# Nanobody substitutions against a Methylococcales antibiotic biosynthesis monooxygenase

Target, antibiotic biosynthesis monooxygenase from Methylococcales: MIELHLVLRVPANKTRTMVDALQVLAKSARSVPGCIAVEVYKTVGVPRYICYDEIWESETMLRKMIASSHFSQLASLMELSSEPPDCEFRFISQTCGLDFAERVRGCATD

Starting nanobody, numbered sequentially along the chain: ELQLVESGGGLVQAGGSLTVSCAASGDISGIIQMGWSRQAPGKERELVAEINALGITSYADTVKGRFTISRDNAKNTLYLQMNSLKPEDTAMYYCAARYFSARSRKYDHWGQGTQVTVSG

Co-folded model of the target and the binder:
């Protein structure tokens, strides 16, 4: 499972345009085979950043997305960032829920 | 291999209108920006208009309000609609494109150009 994690920094007067564009891309990406989830959100606080996550089921499907016009549109949005954007591809072998925390705490003395 | 072929240039009178076209073929899905540049004799090449993969446009001050860039994705064709043409718009008009690069935003694919001549 691979996550594309994107953090964009834009002037306040461009934030609505950027969010609207990302929401269009998110809707489009959710319909592509191999896309598990897409989220658009803002950080709380100052400065406020725009975040965009796509979760892909396999590297094969991620590579197809990167070769597609969808990624060309994401790249165009990244170029609108007022500072160099953060872009990460996170290869996730495993996710665990609260049961992981319970196992760590288990029969702990405290 | 990306190929760019311009057409639609010609002779037009001052105050007239003309549309130039650029047909793109080959690996077009990776293009993140296209544009029009022009070069008049004895002058340096000037970027006139750009459009990115999202459809966001940018214009040189010398053509704002007179020129419109657009793209027909079904035909893979870039257009430059030129209105209120002036003799100083006389130039060879070149279509340009670039792919995503982490290192460079320079145009690296160019067409052969189409001549626009404004008389009067």
């Amino acid at each position: 499972m691979i996550e594309l994690h994107l953090v964009l920094r834009v002037p306040a007067n461009k934030t609505r345009t950027m969010v609207d564009a990302l929401q269009v891309l998110a809707k489009s990406a959710r319909s592509v085979p191999g896309c598990i989830a897409v989220e658009v959100y803002k950080t709380v606080g100052v400065p406020r950043y725009i975040c965009y996550d796509e979760i892909w089921e396999s590297e094969t499907m991620l590579r197809k997305m990167i070769a597609s016009s969808h990624f060309s549109q994401l790249a165009s949005l990244m170029e609108l960032s007022s500072e160099p954007p953060d872009c990460e591809f996170r290869f996730i072998s495993q996710t665990c829920g609260l049961d992981f925390a319970e196992r760590v705490r288990g029969c702990a003395t405290d | 291999e990306l190929q760019l072929v311009e057409s639609g240039g010609g002779l037009v009178q001052a105050g007239g209108s003309l549309t130039v076209s650029c047909a793109a073929s080959g690996d077009i899905s990776g293009i993140i920006q296209m544009g029009w540049s022009r070069q008049a004799p004895g002058k340096e090449r000037e970027l006139v208009a750009e459009i990115n993969a999202l459809g966001i446009t940018s214009y040189a001050d010398t053509v704002k309000g007179r020129f419109t860039i657009s793209r027909d994705n079904a035909k893979n064709t870039l257009y430059l609609q030129m209105n209120s043409l002036k003799p100083e718009d006389t130039a060879m008009y070149y279509c340009a494109a670039r792919y995503f690069s982490a290192r460079s935003r320079k145009y690296d694919h160019w067409g052969q150009g189409t001549q626009v001549t404004v008389s009067g």

All structures were predicted, and every binding outcome was computed from them rather than measured.

## CDR3 and CDR1 along the target's F71–L80 helix

The nanobody substitution F100E, in CDR3, ranked far worse than the starting design. F100 had rested against target F71 and A75, and with glutamate there the nanobody could not be placed reliably. A carboxylate was probably a poor partner for this nonpolar patch of helix.

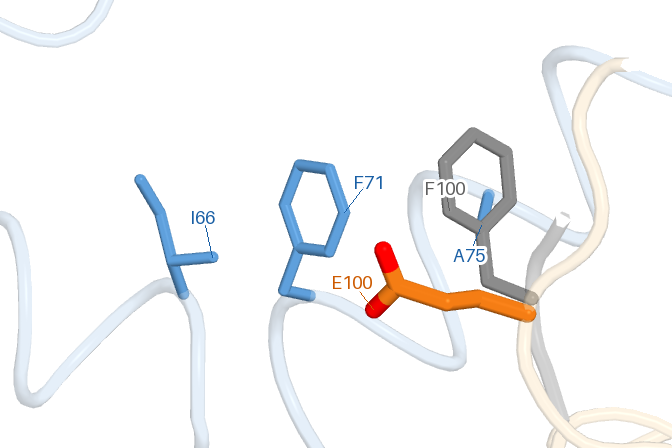
F100E laid onto the earlier pose, with the old side chain in gray, the new one in orange and target I66, F71 and A75 in blue. Throughout, dashed lines are the polar contacts of just the one model drawn; only those that persist from model to model count as bonds in the text.

With Q33F, in CDR1, computed binding went down sharply. Q33 had only grazed target E79, yet the phenylalanine design had no dependable pose. So light a contact explained little, although a bulky ring may have been hard to accommodate beside the acidic side chain.

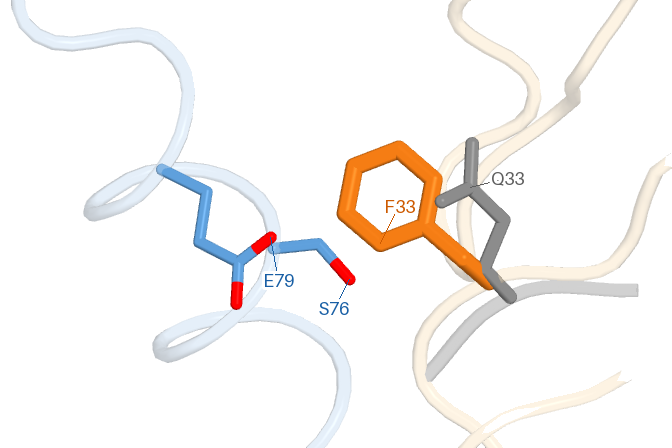
Q33F with target S76 and E79.

I32S, also in CDR1, came out far behind in the prediction. I32 had lain against target S72 while its backbone hydrogen-bonded to target S76. Serine offered the same backbone groups, but no convincing complex emerged, which suggested that the isoleucine side chain helped seat the loop.

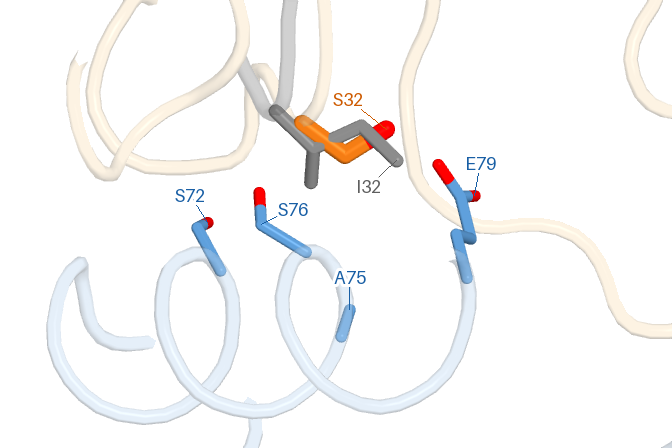
I32S with target S72, A75, S76 and E79.

I32T ranked worse than the starting design. The contacts of I32 with target S72 and S76 again gave way to an uncertain pose, though the setback was smaller than with serine. Threonine shares isoleucine's β-branch and may have preserved part of the fit while supplying too little nonpolar surface.

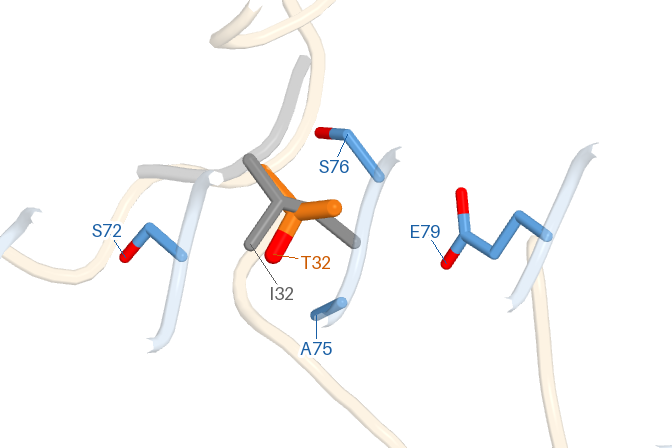
I32T beside target S72, A75, S76 and E79.

G30L, in the same loop, was predicted to improve binding. Glycine had scarcely reached target S72, whereas leucine settled against target A67. This added nonpolar contact plausibly accounted for the gain, and the G30L design became the running best.

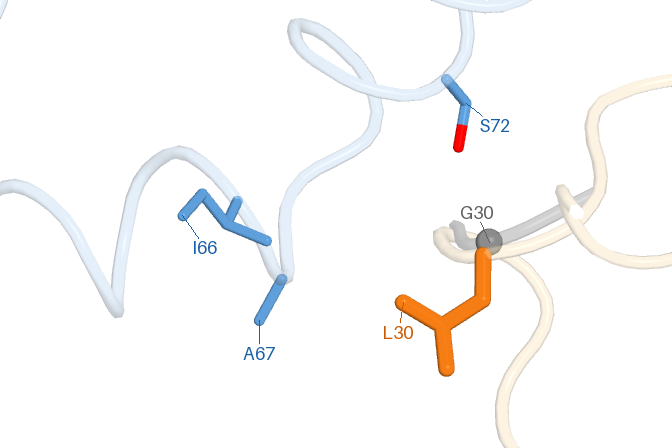
G30L with target I66, A67 and S72.

## CDR2 and the other loops on the helix face

Adding N52Y, in CDR2, gave a design that outperformed the running best in silico. N52 had touched target S76, while tyrosine lay against target E79 and L80, about a turn farther along the helix. Its broad ring could plausibly cover both the leucine and the aliphatic stem of the glutamate.

The pose also shifted. Nanobody I32 gained packing against target A75 and S76, and nanobody Q33 against target E79. Meanwhile, target A67 lost its contact with nanobody L30 and its backbone hydrogen bond with nanobody S29, and nanobody A53 left target S72. The benefit may therefore have come from the new seating as well as the ring itself. G30L+N52Y was carried forward.

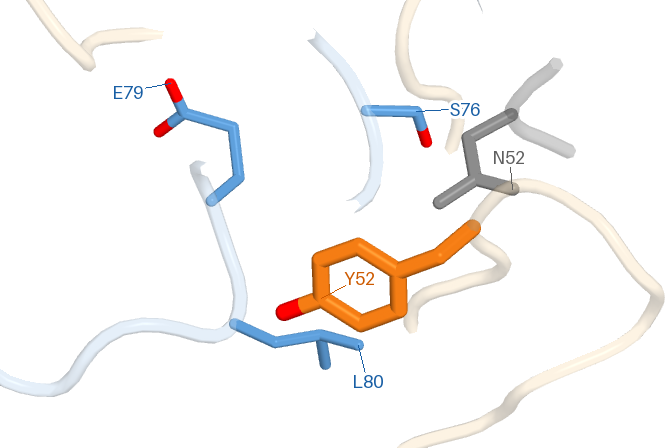
N52Y with target S76, E79 and L80.

F100Y, in CDR3, left computed binding essentially unchanged. Tyrosine kept the contact with target A75 but not with F71. Elsewhere, nanobody I32, A53 and L54 picked up target E79, L77 and L25, respectively. Nanobody Q33 and R105 stopped packing against target E79, and R105 lost its hydrogen bond to the backbone of target M78. Another uncharged aromatic ring seemed acceptable here, but it offered no advantage and F100 stayed.

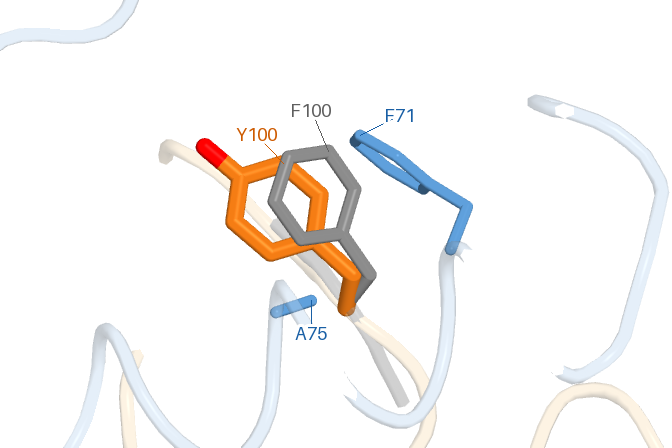
F100Y with target F71 and A75.

The CDR2 substitution A53H underperformed by a wide margin in silico. Alanine had sat against target Q73, with its backbone hydrogen-bonded to target S76. Histidine kept both interactions and added packing against S76, but nanobody Q33 parted from target E79 and nanobody R105 from target P84. The local contacts did not explain the drop. Possibly the larger side chain nudged the other loops out of place.

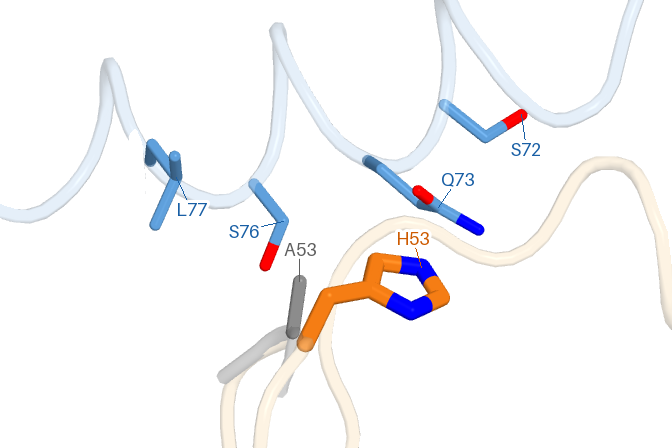
A53H with target S72, Q73, S76 and L77.

I32L, in CDR1, was predicted to impair binding severely. Like isoleucine, leucine contacted target S72, A75 and S76 and made the backbone hydrogen bond to S76. The differences lay elsewhere: nanobody A53 and L54 gained target L77 and L25, while nanobody Q33 lost target E79 and nanobody R105 lost its links to target M78 and P84. Moving the branch by one carbon may have altered how the nanobody sat, so hydrophobicity alone appeared insufficient.

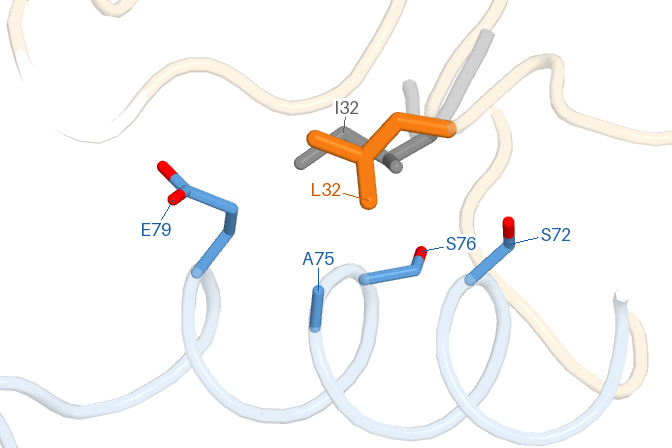
I32L with target S72, A75, S76 and E79.

I32H ranked far worse than the running best. Histidine retained the contact with target A75 and the backbone hydrogen bond to S76, but traded packing against target S72 and S76 for packing and a hydrogen bond with E79. Nanobody L30 gained contacts with target S69 and S72, and nanobody A53 with target L77. However, nanobody Q33 lost target E79, and nanobody R105 lost hydrogen bonds to the backbone of target M78 and E79. Taken together, the substitutions at position 32 pointed to a need for isoleucine's particular size and shape.

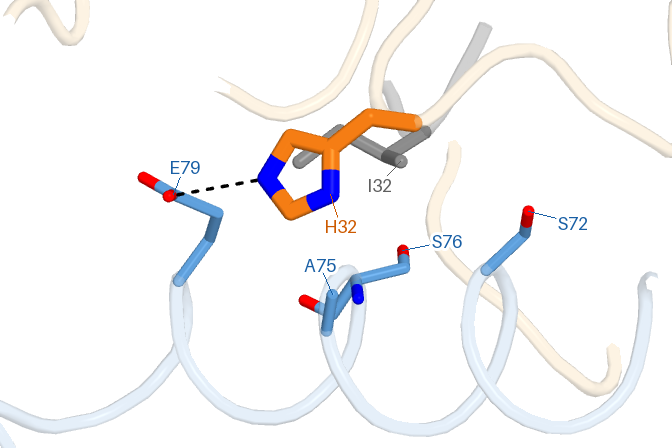
I32H beside target S72, A75, S76 and E79.

## CDR3 around target E79 and the adjoining loop

Computed binding fell steeply with R98Y. Arginine had both lain against target E79 and formed a salt bridge with it, and tyrosine preserved only the packing. Nanobody R105 also lost its hold on target P84 and the S81 backbone, although nanobody L54 gained target L25. Removing a positive charge beside the glutamate was the likeliest cause.

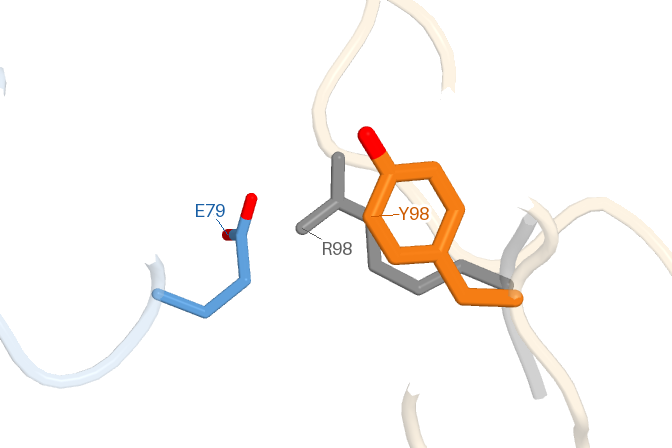
R98Y with target E79.

The R105L design came out far behind in the prediction. R105 had formed a salt bridge with target E79, rested against E79 and P84, and hydrogen-bonded to the backbone of target M78, E79 and S81, where the helix ran into a loop. With leucine, the binding mode became uncertain. Exposed carbonyls at a helix end suit a positively charged hydrogen-bond donor, a role that leucine presumably could not fill.

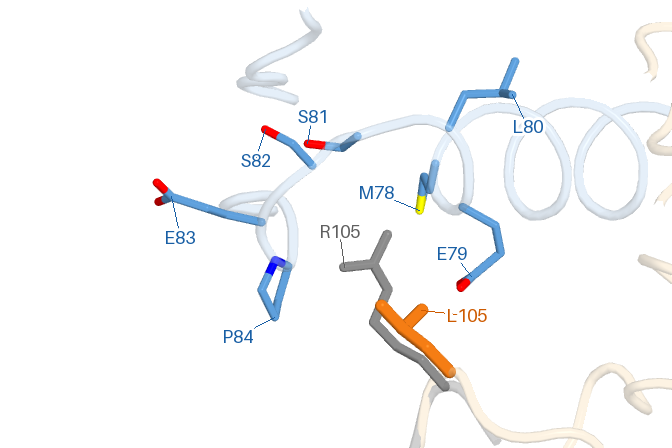
R105L laid onto the earlier pose, with target residues M78 through P84.

## The flanks and center of the interface

Reverting CDR1 with L30G gave a design that ranked about level with the running best. Neither residue held a consistent contact with the target. The earlier benefit of leucine had probably depended on target A67, a contact lost when N52Y shifted the pose. L30 was retained.

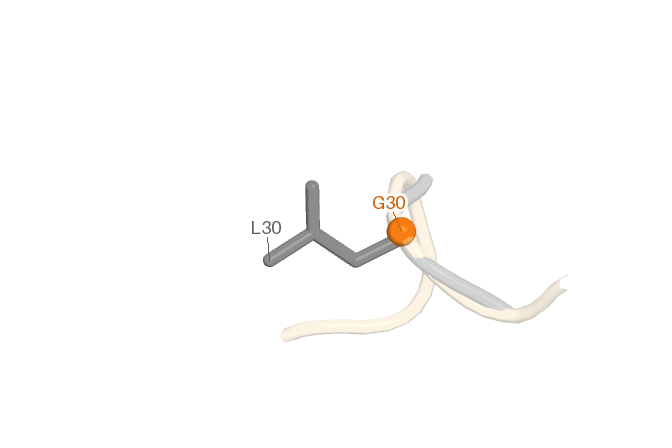
L30G, with no target residue near enough to be drawn.

F100R, in CDR3, was predicted to weaken binding greatly. Phenylalanine had covered target F71 and A75, whereas arginine found no lasting partner. Nanobody A53 and L54 gained target L77 and L25, but nanobody Q33 lost target E79, and nanobody R105 lost hydrogen bonds to the backbone of target M78 and E79. With both charges disfavored and tyrosine tolerated, this patch appeared to prefer a neutral aromatic ring.

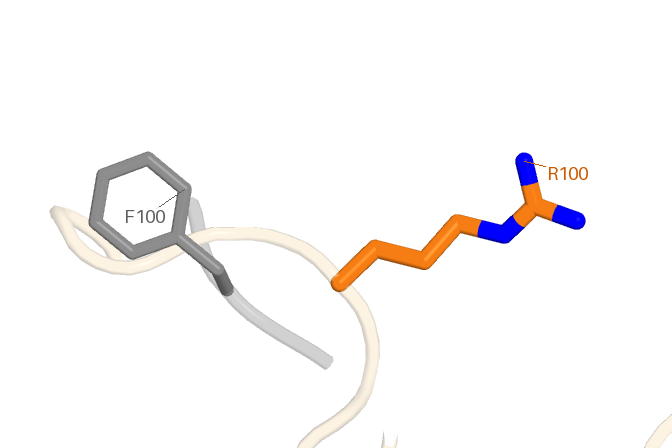
F100R with the old binder laid onto the new pose and no target residue near enough to be drawn.

I56D, in CDR2, underperformed heavily in silico. Isoleucine had spanned target T17 and L80, on separate helical stretches, and the aspartate design yielded no trustworthy pose. A short, charged side chain probably gave up that nonpolar packing and was costly to bury.

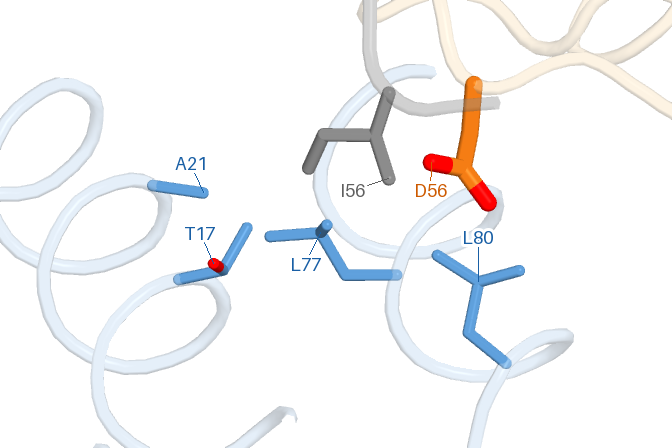
I56D with target T17, A21, L77 and L80.

R98K, in CDR3, came out ahead in the prediction and became the running best. Lysine kept both the packing and the salt bridge that arginine had made with target E79, consistent with a need for positive charge here. The unchanged contacts did not explain the gain, though lysine's smaller charged group may have fitted more easily.

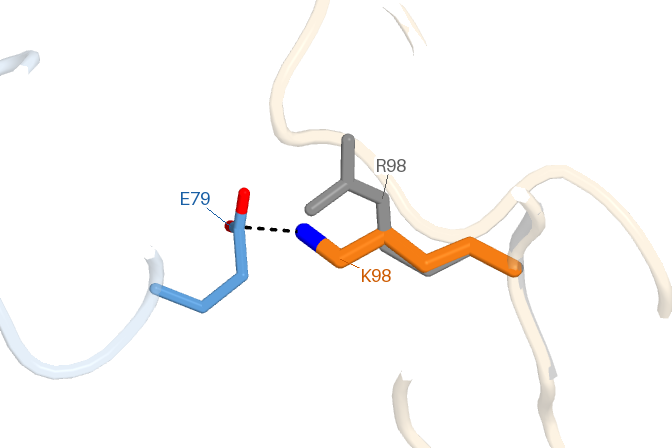
R98K with target E79.

## The whole interface

The best design overall was G30L+N52Y+R98K, which ranked far better than the starting nanobody and had a confidently predicted interface.

Its sequence: ELQLVESGGGLVQAGGSLTVSCAASGDISLIIQMGWSRQAPGKERELVAEIYALGITSYADTVKGRFTISRDNAKNTLYLQMNSLKPEDTAMYYCAAKYFSARSRKYDHWGQGTQVTVSG

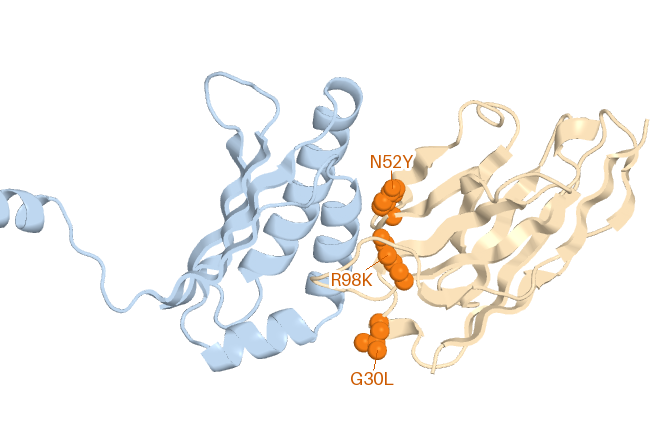
The final complex, with the target in pale blue, the nanobody in pale orange and the side chains that differ from the start as orange spheres.

The predictions favored a binder that covered the target's F71–L80 helix with well-fitted nonpolar side chains and met target E79 with positive charge. On the nanobody, that meant lysine in preference to arginine at position 98, and arginine at 105, where it also hydrogen-bonded to the target backbone at the helix end. The preferred packing residues were isoleucine at 32 against the helix face, tyrosine at 52 over target E79 and L80, isoleucine at 56 across target T17 and L80, and phenylalanine or tyrosine at 100 beside target A75. Leucine at 30 helped in the early pose but mattered little once Y52 was present.

The changes to avoid, according to the predictions, were a charge at nanobody position 100, aspartate at 56, bulky rings at 33 or 53, and uncharged replacements at 98 or 105. Every alternative tried at position 32 was also disfavored, even leucine. Keeping or adding a local contact was often not enough when the nanobody's contacts around target E79 and the adjoining loop loosened.